Redesigning a two-helix minibinder against a fungal BRO1 domain

The target is a BRO1 domain-containing protein from Dothideomycetes, a class of fungi; the chain used here may be only one domain of it. BRO1 domains are best known from proteins that work with the ESCRT membrane-remodelling machinery.

Target sequence: MQPPKQLSEADSRILTQVFDPESGPTKAEVIVDPFLPSDRQYHEEETVAKLRAREREAIVLIEQFEKEKPQTQSKADVFRAAVSILDGIVDQYPLYASARNNRAQLRRWMFGDRYMLCQPQIIAKPDRTSAGSAILEDLKSAVSWASPERSHDAVSPAQGKLLAQAYTQLAAVYYAAAKDLAMSKGAEVSVAEEIMDCSSDGLEEEASRLFYLGGLYRNEMAKALAVHTNPHAKLCGNIVKEAMRKEFASV

The site lies mostly on helices. Its nonpolar patch includes Met221, Ala224, Leu225 and Ala172, with Tyr175 and Trp109 adding aromatic surface. Around these sit charged residues of both signs: Glu63, Glu66 and Glu220 on one side of the ledger, Arg108, Arg114, Lys161 and Lys179 on the other. A binder therefore has to cover greasy surface and match charge at the same time.

The binder is a 65-residue minibinder: a short N-terminal loop, then two helices. Helix 1 supplies most of the contacts, and helix 2 adds more near the target's Glu220, Met221 and His228.

Starting design: SKDIEMNDDQLLRLLNMIKEEIRVTKRRLKKAKKKGGSKEYIEKLERDISLLEKIYEKYEKQYNQ

The predicted pose of the binder on its target:
Amino acid sequence: MQPPKQLSEADSRILTQVFDPESGPTKAEVIVDPFLPSDRQYHEEETVAKLRAREREAIVLIEQFEKEKPQTQSKADVFRAAVSILDGIVDQYPLYASARNNRAQLRRWMFGDRYMLCQPQIIAKPDRTSAGSAILEDLKSAVSWASPERSHDAVSPAQGKLLAQAYTQLAAVYYAAAKDLAMSKGAEVSVAEEIMDCSSDGLEEEASRLFYLGGLYRNEMAKALAVHTNPHAKLCGNIVKEAMRKEFASV
Amino acid sequence: SKDIEMNDDQLLRLLNMIKEEIRVTKRRLKKAKKKGGSKEYIEKLERDISLLEKIYEKYEKQYNQ
């Protein structure tokens, strides 16, 4: 089985840009081709347009709830209505990345990022644990279905925006978990299975990598966060990045 | 734009993350100056703060429009 080439190439571009600004984005930034299908998996544009309209219906529910003063519906009722729309889309179109990205964002809106993947044991809640797992699954799936086969392949404008959002969301979730784990000092926490073997520094390093990928797809805020959130960038991270840069340079 | 997402929520979440990183980095800078940290480390922290503040200001204006 081949190693994930896009992951390896993305790591190389990060190290090059951090350690050698002169090399710049020779191929670093994504190439956008407006003639590619808006969704990588479902190429019938009328079908995709209808799916986007259904997603809009879900988002409008949230926007109306937030604009209402005083609010006449509970947040939980609005959440259930909106997520039900997105569930219907994903059930019928399981490879449609946009709905998975939006469903993850909706769960983040409902539950927040903090104390989700790493919860204090005494206040741990099963629905937050379930939400965290669902968010990770949806975002990883969205990235998987939207990613080009090779990291240098062009993407459509919508595909690039989707990847920027999905990578940035995934990064933000890991970033929050890293902070929660660091604050716990390891005592009395319920840690999600998906991060059970990770240290706080490891989670922040993974968040930094994912922020870089969001930045590759033109999210400037993610690019800035990628540089700053790497815990090893202070001292030890330069050693690791230098070793990876030397490895790519010998090729 | 035909984009279907909670753009304002994502932008606000990223702004809050940048604001927190500015706060943390300023605290680290204060400690580094007090403990006599290396000149290179102090200068890096100052550059990090400056970059983050520029990005925060740019996108805070965009969010409030």

Nothing was tested at the bench: the structures, and every effect on binding, are a model's predictions. Each round below changed the working design, meaning the best one so far, and a mutation was kept only if the prediction improved.

1. The first round made D3A, in the binder's N-terminal loop. Predicted affinity was essentially unchanged, so the working design stayed as it was. Asp3 had formed salt bridges with the target's Arg52 and Lys161; Ala3 instead rested against the target's Lys67. The pose shifted, and binder residue Glu5 lost its own salt bridge with Lys161 and moved close to the target's Glu63. Those losses alone would have led one to expect a drop in predicted affinity, so the contacts don't explain the tie.

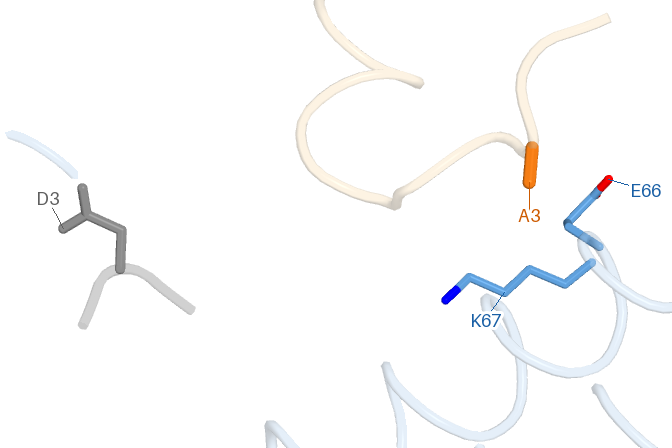
D3A, with the old side chain in gray, the new one in orange and the target's Glu66 and Lys67 in blue; the old binder is laid onto the new pose. These views use one predicted model apiece and draw its polar contacts as dashes; the description keeps to bonds found in a majority of the models.

2. Next came I18L in helix 1 together with I55E in helix 2. The pair was expected to be a weaker binder and was dropped. Ile18 had packed against the target's Met221 and Leu225, while Ile55 sat at the edge of Met221 and Ala224. The model could not place the variant reliably, so its new contacts can't be read. One plausible factor is the negative charge that Glu55 brings to a nonpolar area, though the mutations were not separated.

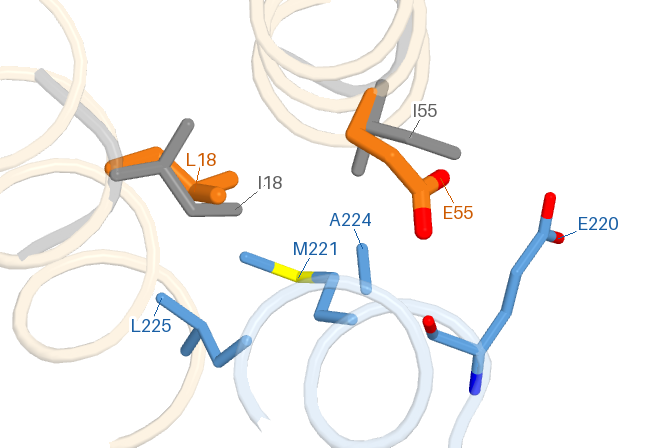
I18L and I55E near the target's Glu220, Met221, Ala224 and Leu225, with the variant laid onto the earlier design's pose.

3. This round paired I4R, in the loop, with L14V, in helix 1. The double mutant came out behind in the prediction, and neither change was kept. Ile4 had packed among the target's Arg52, Glu55 and Arg56, with its backbone hydrogen-bonded to Asn102; Leu14 had covered Thr168 and Met221. No trustworthy placement was available for the variant. Valine's smaller side chain may have left the surface around Met221 less well covered, but Arg4 could equally be to blame.

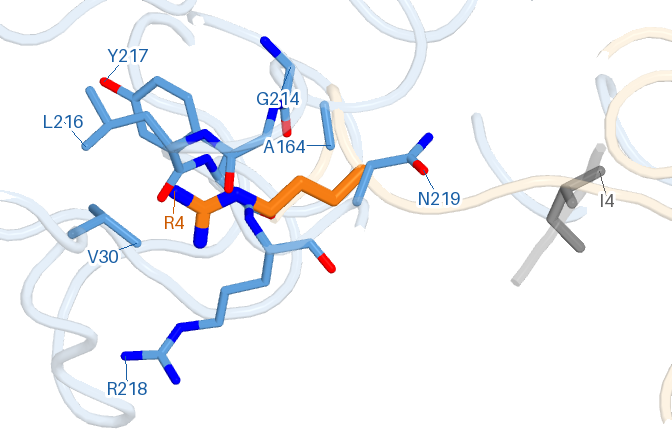
I4R near the target's Val30, Ala164 and the stretch from Gly214 to Asn219, with the variant laid onto the earlier design's pose.

4. E21G changed a residue in the middle of helix 1. The modelled interaction got weaker, and the mutation was discarded. Glu21 had made a hydrogen bond to the target's Tyr175, packed against that ring, and formed a salt bridge with Lys179. The variant's own pose was too uncertain to interpret. Glycine has no side chain with which to replace any of these contacts, which probably accounts for the drop.

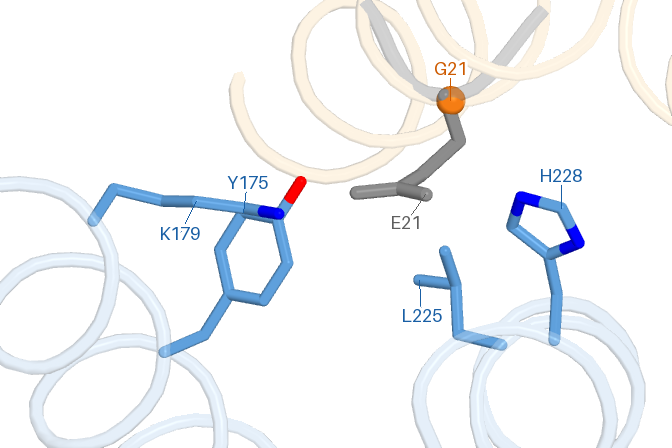
E21G near the target's Tyr175, Lys179, Leu225 and His228, with the variant laid onto the earlier design's pose.

5. The same position was then changed to isoleucine, E21I. Predicted affinity fell again, and Glu21 stayed. The contacts at stake were the same: the hydrogen bond and packing with the target's Tyr175, and the salt bridge with its Lys179. Again the variant could not be placed with confidence. Isoleucine has bulk but no charge, so the likely problem is that it cannot pair with Lys179.

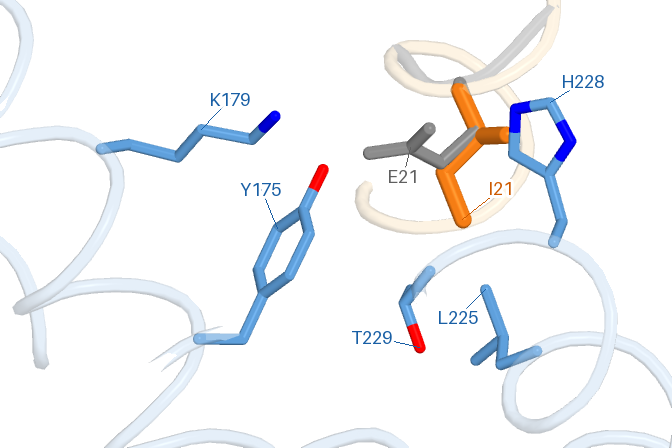
E21I near the target's Tyr175, Lys179, Leu225, His228 and Thr229, with the variant laid onto the earlier design's pose.

6. D9I, near the start of helix 1, was combined with Y59F, in helix 2. The pair came out ahead in the prediction, and both mutations entered the working design. Asp9 had only skimmed the target's Gln105 and Trp109; Ile9 lay lightly against Ile62, Glu66 and Trp109. Phe59 gave up Tyr59's hydrogen bond to Glu220 but still packed on Glu220 and Met221. The pose shifted too, costing binder residues Ile4 and Met6 their backbone hydrogen bonds. A nonpolar residue beside Ile62 and Trp109 may have helped, but the gain belongs to the pair.

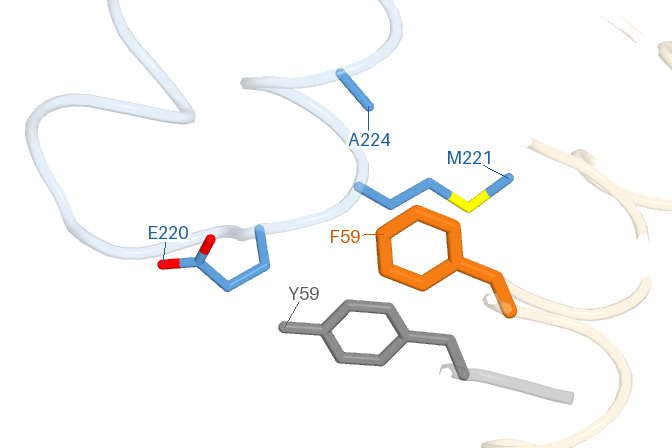
Y59F near the target's Glu220, Met221 and Ala224.

7. L14A, in helix 1, was tried with E43Q, in helix 2. This variant was expected to be a much weaker binder, and the working design was left alone. Leu14 packed on the target's Met221, whereas Glu43 had no steady contact with the target. No dependable pose came back for the variant. The loss of leucine's bulk over Met221 is the likelier cause, although the round did not test it separately.

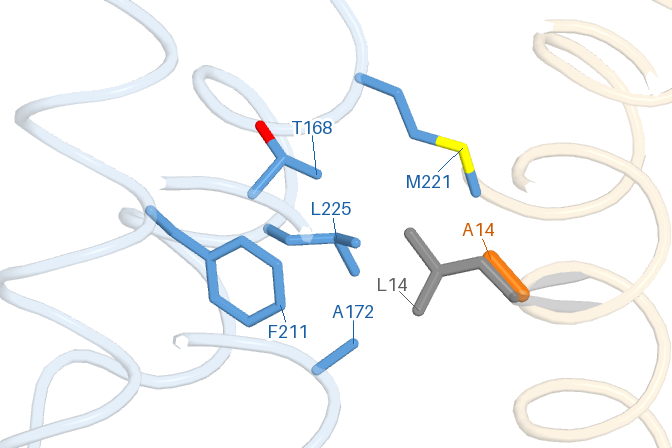
L14A near the target's Thr168, Ala172, Phe211, Met221 and Leu225, with the variant laid onto the earlier design's pose.

8. Two helix 1 mutations followed, L11N and I18P. Together they lowered the predicted affinity, and neither was carried forward. Leu11 had packed on the target's Met221, and Ile18 on Met221 and Leu225. What the new side chains did is unclear, because the variant's placement was unreliable. Proline fits poorly inside a helix, so Pro18 may have disturbed the binder itself; the polar Asn11 could also have contributed.

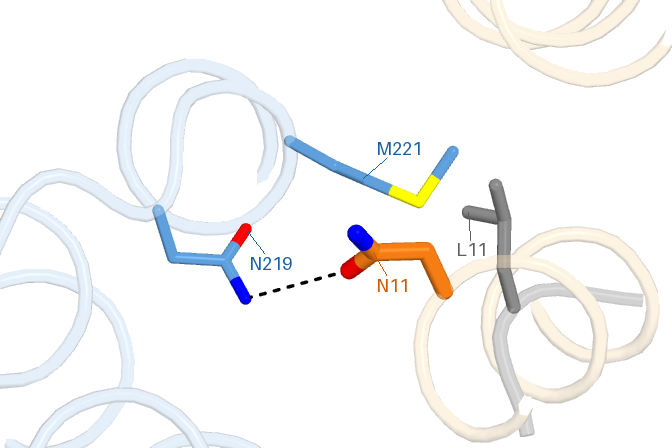
L11N near the target's Asn219 and Met221.

9. R13T was a single change in helix 1. The modelled interaction got stronger, and Thr13 was kept. Arg13 had hydrogen-bonded to the backbone of the target's Arg108 and packed on Arg108 and Trp109, but it also set one positive charge close to another. Thr13 still packed on Arg108. The pose shifted, and binder residues Ile9 and Gln10 gained packing on Ile62 and Gln165 respectively. Relief from the repulsion at Arg108 is a reasonable explanation.

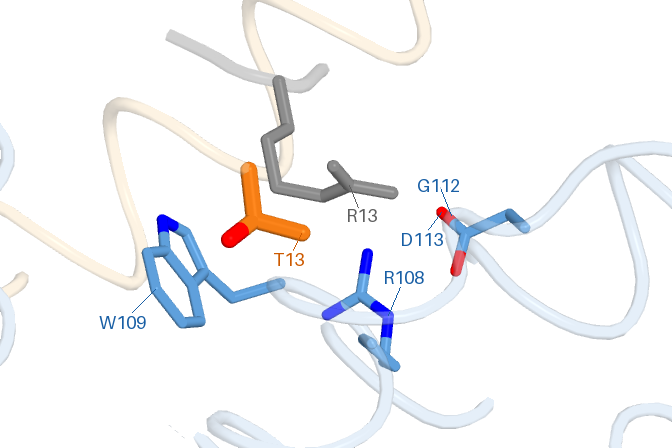
R13T near the target's Arg108, Trp109, Gly112 and Asp113.

10. This round combined E5K, in the loop, with M17L and E20D, in helix 1. The triple mutant was predicted to bind better, and all three changes were carried forward. Glu5 had lightly touched the target's Lys161, Gln165 and Arg218; Lys5 had no steady contact. Leu17 kept Met17's packing on Ala172 and Tyr175, gave up Leu225, and added Arg114 and Ala176. Residue 20 stayed at the margin of Arg114. Leucine seems well suited to this largely nonpolar pocket, but the round can't say which mutation mattered.

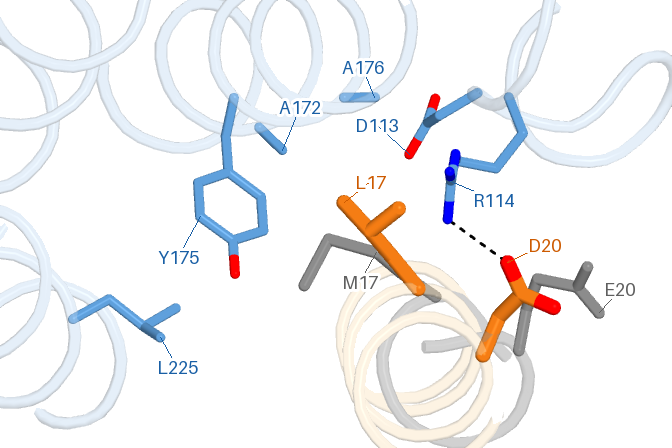
M17L and E20D near the target's Asp113, Arg114, Ala172, Tyr175, Ala176 and Leu225.

11. L52Y was made in helix 2. It ranked level with the working design in predicted affinity, so Leu52 remained. Leu52 had packed on the target's His228. Tyr52 kept that contact, reached Leu225 and formed a hydrogen bond with Tyr175. Meanwhile, binder residue Glu21 lost a salt bridge with the target's Arg114. That loss may have offset the gains.

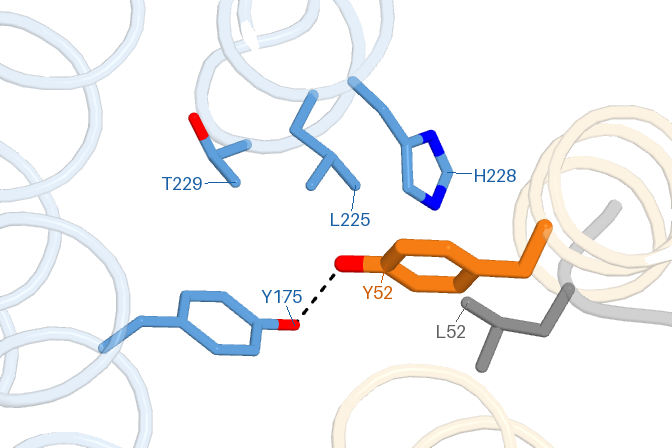
L52Y near the target's Tyr175, Leu225, His228 and Thr229.

12. F59I revisited the helix 2 position that had become phenylalanine. The variant was expected to be a weaker binder, and Phe59 was retained. Phe59 had packed on the target's Glu220 and Met221; Ile59 held on to Met221 alone. Binder residue Leu14 also lost its packing on Met221, despite a new salt bridge between the binder's Asp8 and the target's Lys67. The simplest reading is that isoleucine lacks the broad aromatic face that covered this spot.

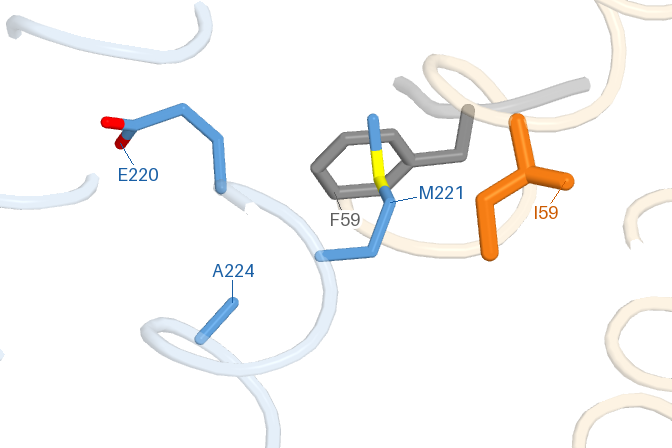
F59I near the target's Glu220, Met221 and Ala224.

13. E21D shortened the acidic side chain in the middle of helix 1. It came out ahead in the prediction, and Asp21 joined the working design. Glu21 had by now formed a salt bridge with the target's Arg114 and packed on Lys179. Asp21 instead hydrogen-bonded to Tyr175 and packed on it. Elsewhere, the binder's Leu14 regained Thr168 and its Thr13 reached Trp109. Aspartate keeps the negative charge that suits this basic neighborhood, but the contacts don't fully show why the shorter acid did better.

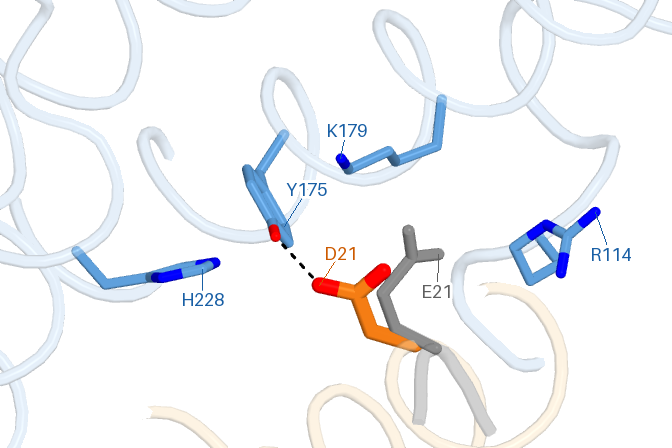
E21D near the target's Arg114, Tyr175, Lys179 and His228.

14. I18V, in helix 1, was paired with L51S, in helix 2. Predicted affinity rose, and both mutations were kept. Ile18 had packed on the target's Met221 and Leu225, which Val18 only grazed. Ser51 replaced Leu51's packing on His228 with a hydrogen bond to it. Binder residue Leu15 lost its packing on Met221, while the binder's Arg23 was no longer crowded against the target's Arg114. The polar match between Ser51 and His228 may have helped, but the two mutations were never tested apart.

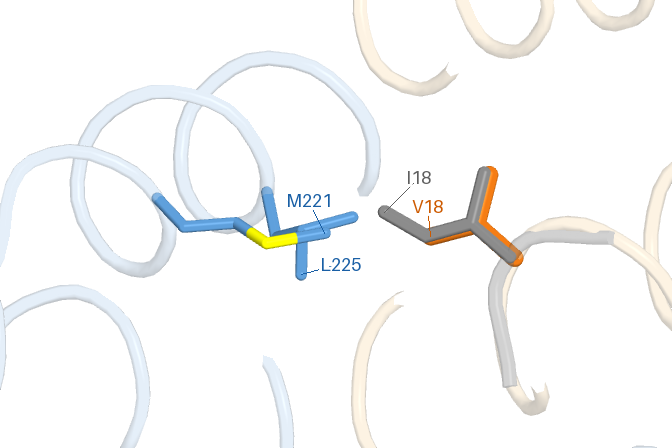
I18V near the target's Met221 and Leu225.

15. Q10N and T13R, both in helix 1, were made together. The modelled interaction got weaker, and neither was adopted. Gln10 had packed on the target's Gln105 and Gln165 and hydrogen-bonded to Gln165; Asn10 dealt only with Gln105. Arg13 recovered its hydrogen bond to the backbone of Arg108, along with the close approach of like charges. The pose moved, and the binder's Asp3 lost a salt bridge with the target's Lys223. Renewed repulsion at Arg108 fits the result, although Asn10 may share the blame.

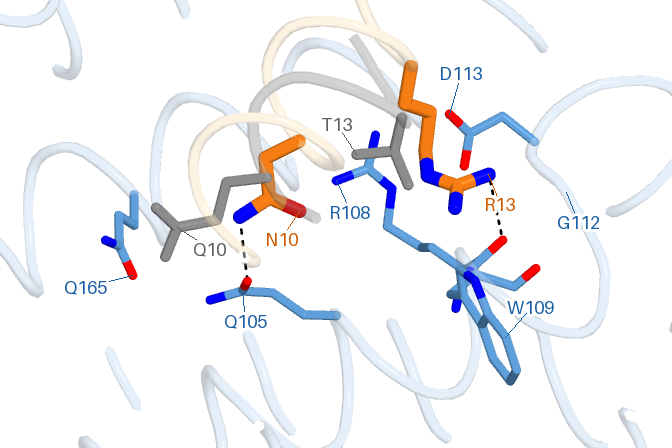
T13R and Q10N near the target's Gln105, Arg108, Trp109, Gly112, Asp113 and Gln165.

16. I4H, in the loop, was joined with L14V, in helix 1. The pair fell behind in the prediction and was rejected. Ile4 had packed on the target's Lys161, Gln165, Arg218 and Asn219, with a backbone-to-backbone hydrogen bond to Arg218; His4 made only slight contact with Arg218. Val14 kept Met221 but lost Thr168. Binder residue Asp3 also lost its salt bridge with Lys223. Poorer nonpolar coverage at both positions is a likely cause, in proportions the round leaves open.

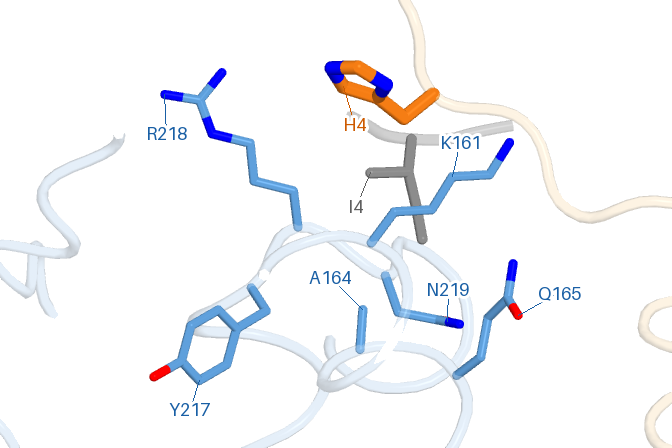
I4H near the target's Lys161, Ala164, Gln165, Tyr217, Arg218 and Asn219.

17. L15N and V24E altered two further helix 1 positions. No real change in predicted affinity followed, so neither was taken up. Asn15 skirted the target's Met221 much as Leu15 had. Glu24 kept Val24's packing on Met183 and added a salt bridge with Arg114 and a hydrogen bond to Tyr115, while the binder's Asp20 lost its packing on Arg114. The new acid may simply have taken over an arginine that already had an acidic neighbor.

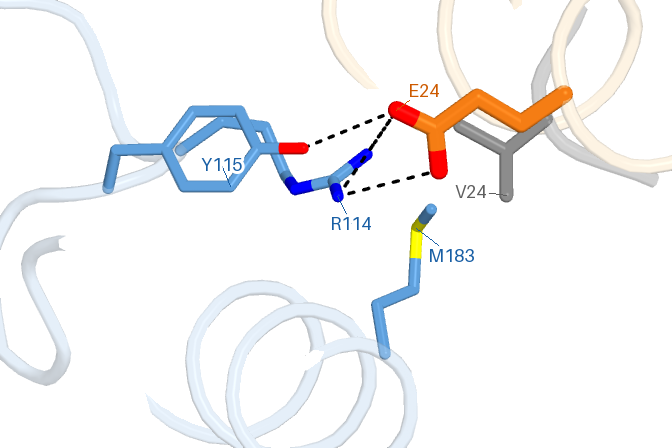
V24E near the target's Arg114, Tyr115 and Met183.

18. V24I lengthened the same helix 1 side chain without adding charge. The prediction again showed no meaningful difference, and Val24 stayed. Val24 had packed on the target's Met183; Ile24 did so too, and also touched Arg114. The extra nonpolar bulk probably had little left to cover here.

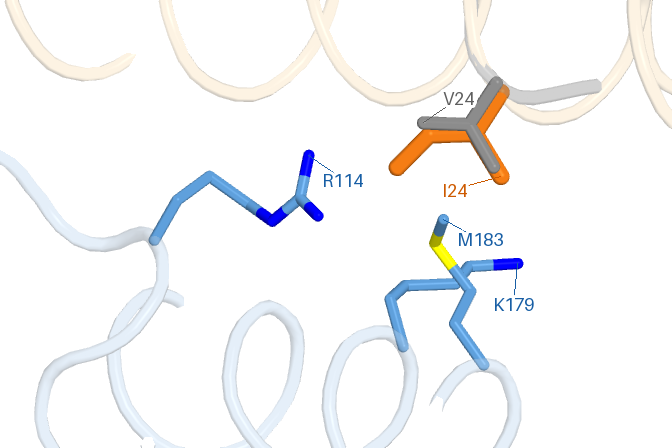
V24I near the target's Arg114, Lys179 and Met183.

The best design overall was the one that emerged from round 14. It carries E5K, D9I, R13T, M17L, I18V, E20D, E21D, L51S and Y59F, and is predicted to bind far more strongly than the starting design.

Final design: SKDIKMNDIQLLTLLNLVKDDIRVTKRRLKKAKKKGGSKEYIEKLERDISSLEKIYEKFEKQYNQ

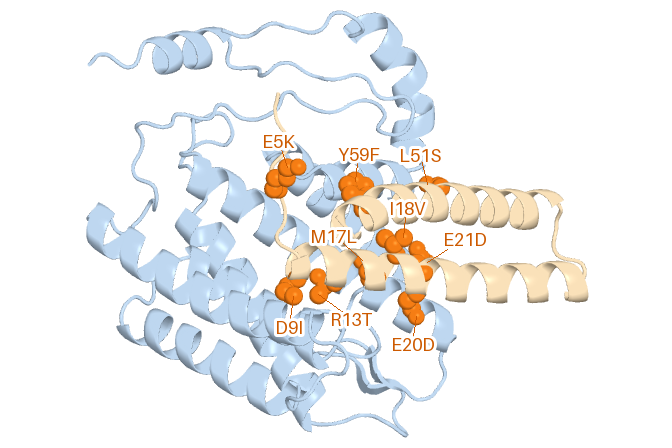
The whole final complex, with the target in pale blue, the binder in pale orange and the side chains that differ from the start shown as orange spheres.

What this target wants from a binder, as far as the predictions go, is a helix 1 that combines nonpolar cover with well-placed negative charge, backed by an aromatic residue on helix 2. The clearest evidence comes from mutations tested alone. Position 21 favors an acid, with aspartate ahead of glutamate, near the target's Tyr175, Lys179 and Arg114; glycine and isoleucine both did worse. Position 13 favors a small, uncharged residue over arginine, which crowds the target's Arg108. Position 59 favors phenylalanine over isoleucine against Glu220 and Met221. The tyrosine hydroxyl there may be dispensable, though it was removed only alongside D9I.

Other lessons are less certain because mutations came together. Leucine at 14 looks important for covering Met221 and Thr168: every variant with a smaller side chain there fell behind, though always with a partner mutation. Isoleucine at 4 looks better than arginine or histidine, with the same caveat. Isoleucine at 9, leucine at 17, valine at 18 and serine at 51 all arrived in improved combinations, so their individual worth is unknown. Positions 24 and 52 seem more forgiving, as did position 3 in the starting design.

The predictions advise against adding positive charge beside Arg108, removing the acid at 21, or trimming the nonpolar side chain at 14. Proline within helix 1 and an acid at 55 are also suspect, though neither was tested alone.